User: The target is Transposase IS200-like domain-containing protein.

Target sequence: MGNNLFNNKYRIPSARAHWHDYNHGYFYITICTDKREHFFGEISDCKMSMTKLGLYTESYIEYLNSKHDDFKILSHVIMPNHIHLIIAVNNLKNKPPHKKTPDNNVDVNEKMREIAKQCGRLSSIISIFKSSVTKYAIKNDIQFAWQTRFYDRIIRDYNEFINIDNYIKNNIMNWKDDEYYPTSSHIEGDSALTAN

Starting nanobody: QVQLQESGGGLVQAGDSLRLSCAASGRTVSRLSMGWFRQAPGKEREFVAGIIRNEDSTHYADFVKGRFTISRDNVKNTVYLQMNSLKPEDTAVYYCAATSLRKFPDDEELYEYWGQGTQVTVSS

Predicted starting complex, target first:
Amino acid sequence: MGNNLFNNKYRIPSARAHWHDYNHGYFYITICTDKREHFFGEISDCKMSMTKLGLYTESYIEYLNSKHDDFKILSHVIMPNHIHLIIAVNNLKNKPPHKKTPDNNVDVNEKMREIAKQCGRLSSIISIFKSSVTKYAIKNDIQFAWQTRFYDRIIRDYNEFINIDNYIKNNIMNWKDDEYYPTSSHIEGDSALTAN
Amino acid sequence: QVQLQESGGGLVQAGDSLRLSCAASGRTVSRLSMGWFRQAPGKEREFVAGIIRNEDSTHYADFVKGRFTISRDNVKNTVYLQMNSLKPEDTAVYYCAATSLRKFPDDEELYEYWGQGTQVTVSS
């Protein structure tokens, strides 16, 4: 088993005080298109040229942040065939728990219940997001499909958050080295044979 | 909060021009992305033109083909749609809409505020 990647969904960060606040959880999300088709645009010269669907998708992310106060999309990137998000799920706006009862056993149980609520809310947010993009595509006669599942991982501590955020911010620039870049056979030389 | 009032609709002949106005109150139009939508009888409402908040970036539906121009007058707190070379196919109720979003909003679900609409009829 990798060093914690498989189990990150429900791990509570233990290294930093700011990540022990059980009022919110931080999640890294990757959502892919069906067959990694480039529905959102193309990258050339380290710049993303978005399709109409890509532009709508980015606008909808901003819309979600403006209409909901129990979560926040802290970071995102729209790639040609996938999307990365960092989402904070909790009552960051509605429940600022300034005073907390000092109870060791109760605190542990409450942290686990809060994580479970956050995971449930996360699934709902992703479902709403995917549904809106699909609805827009159908309305505008744009061919589009999501891959059935998405990847999610609990962000354990501040250092991990920074590393993931930096990866997101540099994803367009590093597209050719990206896991979701067209297959190795397309990179290796098949393009040269086809294009000349 | 934000109220939008369209004006300038009417009956015109094919080839004519018409200018629609959208007066806003409650918030300055420079802090809003503004759009024009239209709905012909029996059809779904569709995007016509938009102008992004805090900049002069404009967007048009493909059917516009350079015939329409959206503009903003921050002093009068008004957005305009100049419609030239009108065709019978342009007959519709035209709606002004606004949103606080900074991104390209060509879908009505992204707009928070709506006017009541103004009828434009283009006879052949």

Reply: All structures and binding changes here are computational predictions, not measurements.

User: Binder L101 rests against target E62 and Y63, while P105 grazes target S59. Is the L101->S, P105->S variant a poorer binder than the starting reference?

Reply: Yes, it is predicted to be far poorer, with no reliable placement on the target. Losing leucine's bulk may matter, but this variant cannot separate the two mutations.

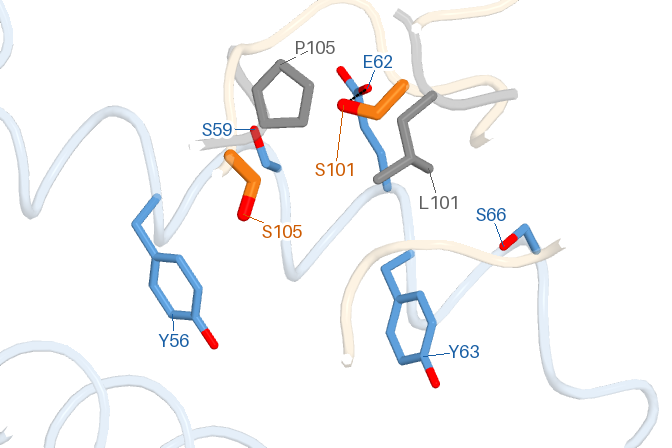
L101->S and P105->S near target S59, E62 and Y63, with old side chains gray, new ones orange and target residues blue. Throughout, dashed lines are the polar contacts of just the one model drawn; the text follows the consensus of the predictions, so the two can differ.

User: Binder E112 forms a salt bridge with target K67. With L101->N and E112->P, would you call binding stronger or weaker?

Reply: Neither; predicted binding is comparable, so the reference stays. The nanobody sits differently: N101 hydrogen-bonds to target S59 and the L55 backbone, while P112 lies against target S59, E62 and Y63. These contacts may offset those lost.

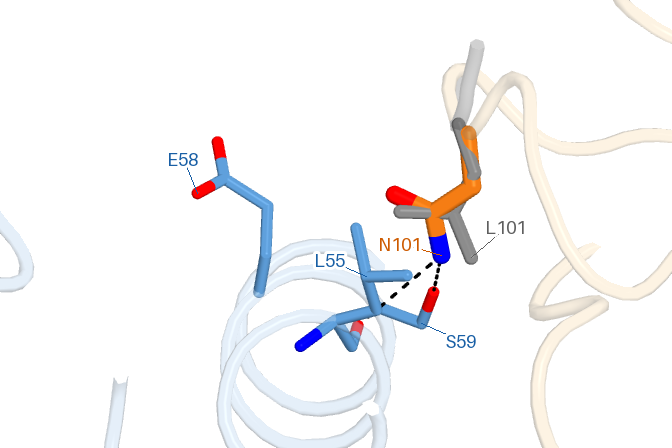
L101->N near target L55, E58 and S59, with the old binder overlaid on the new pose.

User: Binder K103 touches target S59, pairs with E58 and makes a backbone hydrogen bond to E62. Binder F104 touches target L55 and makes a backbone hydrogen bond to S59. Are K103->E and F104->Y likely to harm binding?

Reply: Yes, severe harm is predicted, and no convincing pose emerges. Glutamate may be repelled by target E58 and E62, though the tyrosine could contribute.

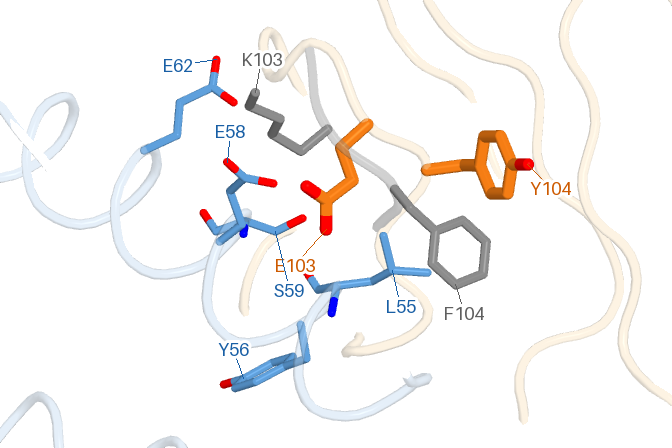
K103->E and F104->Y on the earlier pose, near target L55, E58 and E62.

User: Binder D107 lies against target Y56 and Y136 and pairs with K139. Is D107->G a poorer binder than the reference?

Reply: Yes, poorer in the model. Glycine only brushes the tyrosines and cannot form the salt bridge, which probably explains the drop. Binder R102 also loses its bridge to target E62. New hydrogen bonds, from binder R45 to target K139 and binder E109 to target S132, apparently do not compensate.

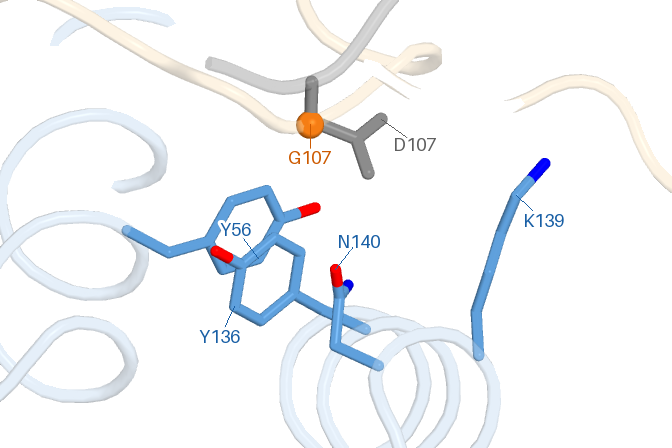
D107->G near target Y56, Y136 and K139.

User: Binder S57, in CDR2, has no lasting target contact, while E112 leans on and pairs with target K67. Would S57->T with E112->D bind more strongly or weakly?

Reply: More strongly, by prediction, and this becomes the reference. T57 still has no lasting contact, and the shorter D112 keeps the salt bridge without the packing. The contacts do not explain the gain, and neither mutation can take sole credit.

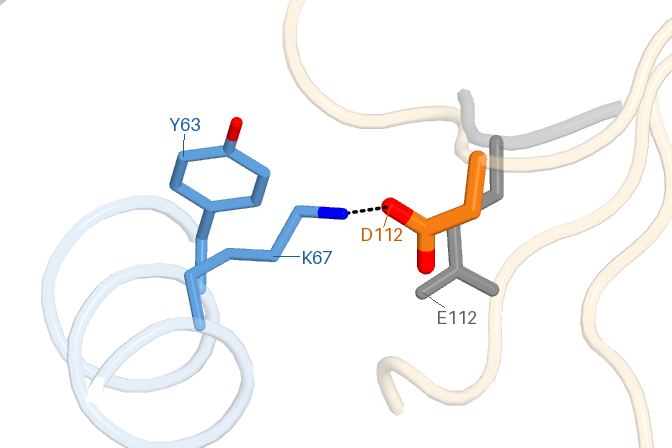
E112->D near target Y63 and K67.

User: Binder S100 brushes target E62, and L101 contacts target E62 and Y63. Are S100->H and L101->M likely to be harmful?

Reply: Yes, a large loss is predicted. H100 still only brushes target E62, while M101 keeps leucine's partners and adds target S59, so the contacts offer no clear reason.

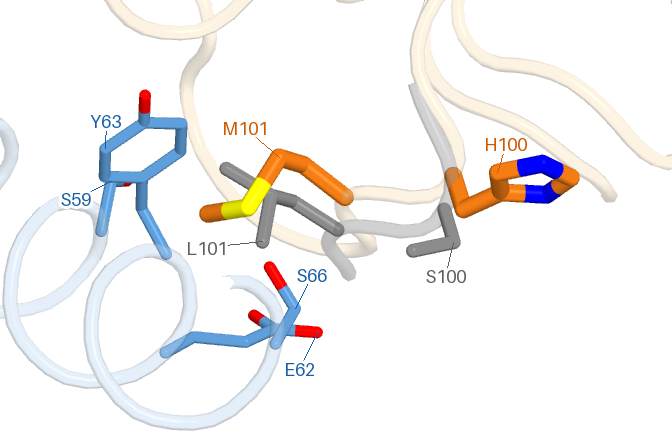
S100->H and L101->M near target S59, E62 and Y63.

User: Binder P105 grazes target S59. Is P105->S alone a poorer binder than the reference?

Reply: No, it is predicted to be better, and it joins S57->T and E112->D in the reference. S105 only skims target Y56 and S59. However, binder D106 gains a salt bridge to target K52 and binder L110 reaches target S59, while binder F104 leaves target L55. Removing the rigid proline may let CDR3 settle more favorably. This also points to L101->S as the likelier cause of the first variant's loss, although the backgrounds differ.

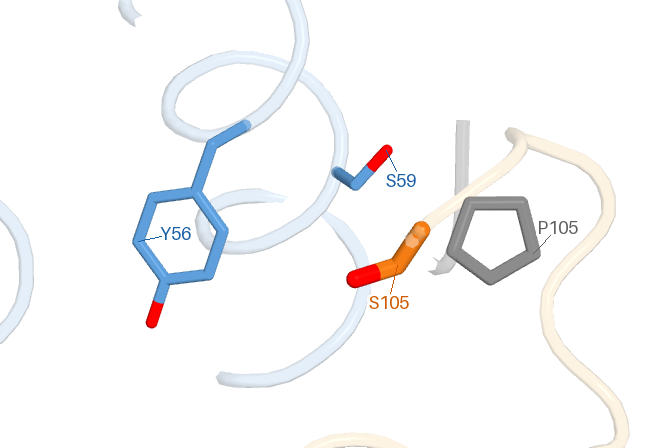
P105->S near target Y56 and S59.

User: Binder F104 keeps its backbone bond to target S59. Binder D106 pairs with target K52, and touches and hydrogen-bonds to Y136. Would F104->D with D106->N be stronger or weaker?

Reply: Much weaker in the model, with no dependable pose. Asparagine lacks the charge to pair with target K52, and aspartate replaces a large nonpolar ring. Either could be responsible.

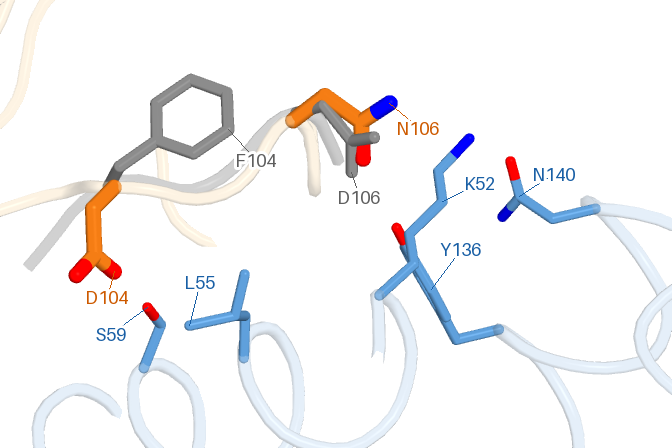
F104->D and D106->N on the earlier pose, near target K52, S59 and Y136.

User: Binder K103 contacts target E58, S59 and E62, and binder E109 pairs with target K135. Are K103->F and E109->Y likely to hurt?

Reply: Yes, predicted binding falls sharply, and the placement is uncertain. Both aromatic residues remove a charge that complements the nearby target surface, a plausible cause.

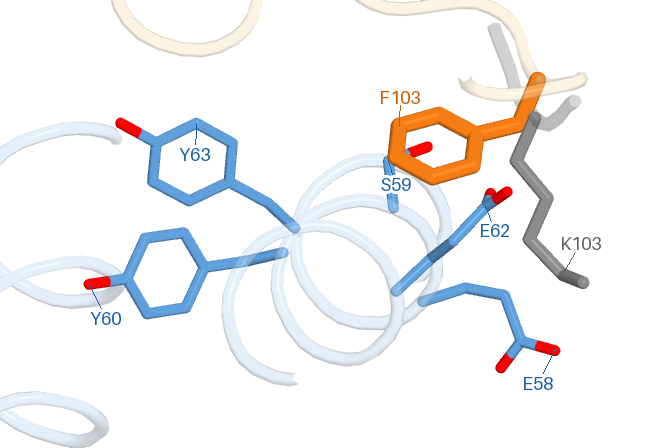
K103->F on the earlier pose, near target E58, S59 and E62.

User: Binder L110 nestles among target Y56, S59, Y60 and Y63. Is L110->S a poorer binder than the reference?

Reply: Yes, it is computed to be far poorer, without a settled pose. Serine is probably too small and polar to cover the tyrosine rings.

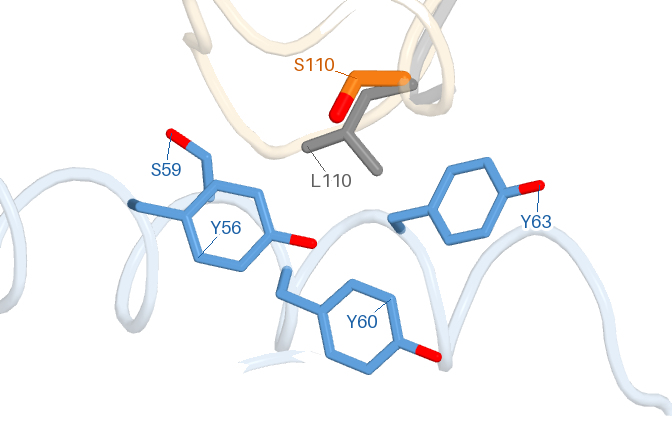
L110->S on the earlier pose, near target Y56, S59, Y60 and Y63.

User: Would L110->R, among those same tyrosines, give a stronger or weaker binder?

Reply: Far weaker, by prediction, again with no trustworthy pose. Arginine offers bulk, but its length and charge probably fit poorly where leucine sits.

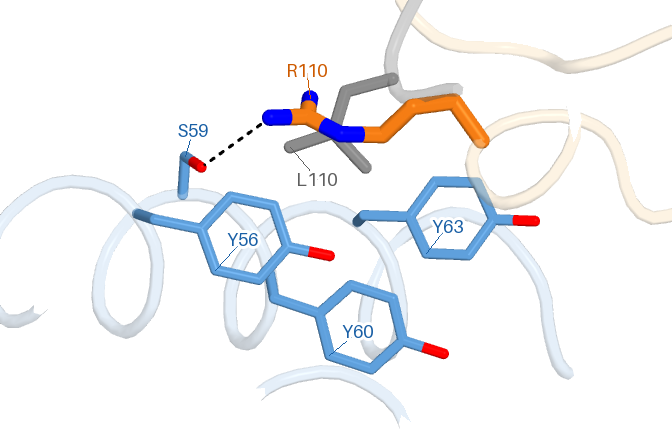
L110->R near target Y56, S59, Y60 and Y63.

User: Is L110->I, at that same site, likely to be harmful?

Reply: Yes, it is predicted to be very harmful, and no clear binding mode appears. Isoleucine matches leucine in size and is also nonpolar, but branches closer to the backbone. Shape therefore seems to matter here too.

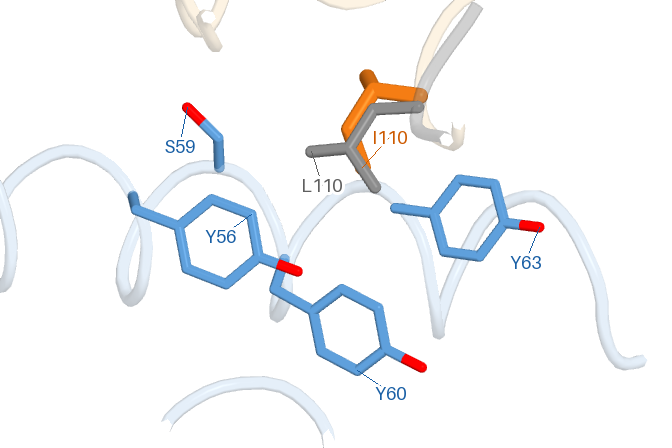
L110->I near target Y56, S59, Y60 and Y63.

User: Binder L101 still rests on target E62 and Y63. Is L101->D a poorer binder than the reference?

Reply: Yes, much poorer in the model, which cannot place it reliably. Aspartate probably sacrifices nonpolar contact with target Y63 while bringing a like charge beside E62.

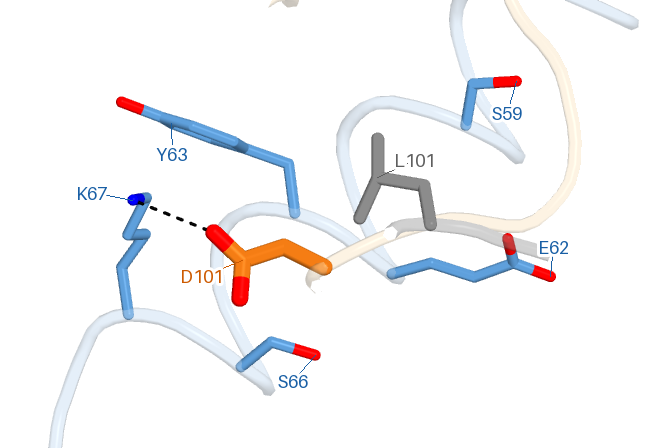
L101->D near target E62, Y63 and S66.

User: Given those L101 contacts and binder E109's bridge to target K135, would L101->R with E109->Q be stronger or weaker?

Reply: It is expected to be far weaker, and its pose is unresolved. Arginine may not reproduce leucine's fit, and neutral glutamine cannot form the salt bridge. Their separate effects are unknown.

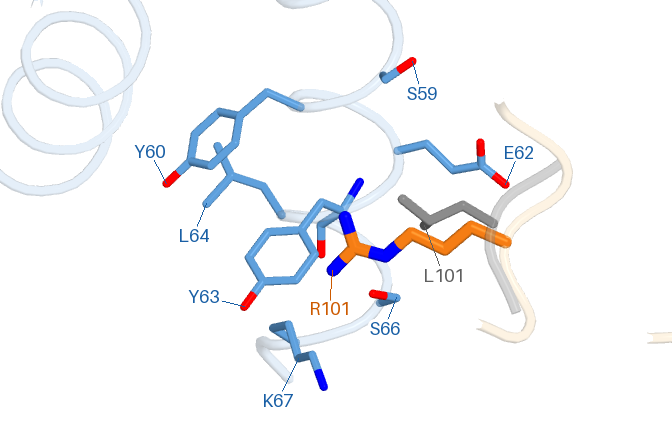
L101->R on the earlier pose, near target E62, Y63 and K67.

User: Binder D106 engages target K52 and Y136, while D107 engages target Y56, Y136 and K139. Are D106->T and D107->E likely to harm binding?

Reply: Yes, the predicted loss is large. E107 keeps aspartate's contacts, but T106 makes no lasting ones. Binder E109 also loses its bridge to target K135, and binder L110 its packing against target Y56. Losing D106's contacts may be costly, or the longer E107 may shift the loop.

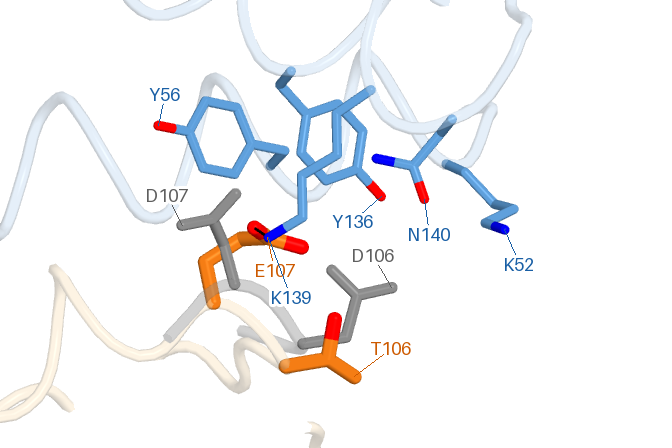
D106->T and D107->E near target K52, Y56, Y136 and K139.

User: Which design is best overall, and what does this target want?

Reply: The best carries S57->T, P105->S and E112->D: QVQLQESGGGLVQAGDSLRLSCAASGRTVSRLSMGWFRQAPGKEREFVAGIIRNEDTTHYADFVKGRFTISRDNVKNTVYLQMNSLKPEDTAVYYCAATSLRKFSDDEELYDYWGQGTQVTVSS

It is predicted to bind far better than the start, with moderate confidence in its interface.

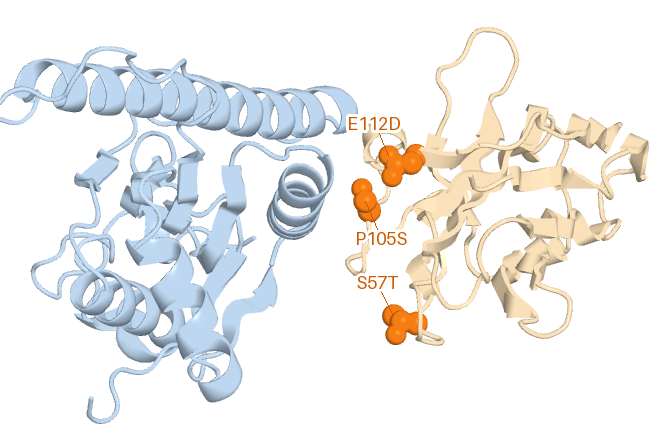
The final complex, target pale blue and binder pale orange, with side chains that differ from the start as orange spheres.

The predictions favor an interface carried by CDR3 against the target's helices. They favor leucine at binder 110, among target Y56, Y60 and Y63, and at binder 101, beside target E62 and Y63. Asparagine at 101 holds level alongside E112->P, but in a different pose.

Around these leucines, they favor complementary charges. Binder D106, D107, E109 and D112 meet target K52, K139, K135 and K67 respectively, while binder R102 and K103 face target E62 and E58. Binder 102 through 104 also make backbone hydrogen bonds, and serine is preferred to proline at 105.

The predictions argue against serine, arginine or even isoleucine at binder 110, aspartate at 101 and glycine at 107. Removing the charges at 103, 106 or 109 also looks risky, though that evidence comes only from paired mutations.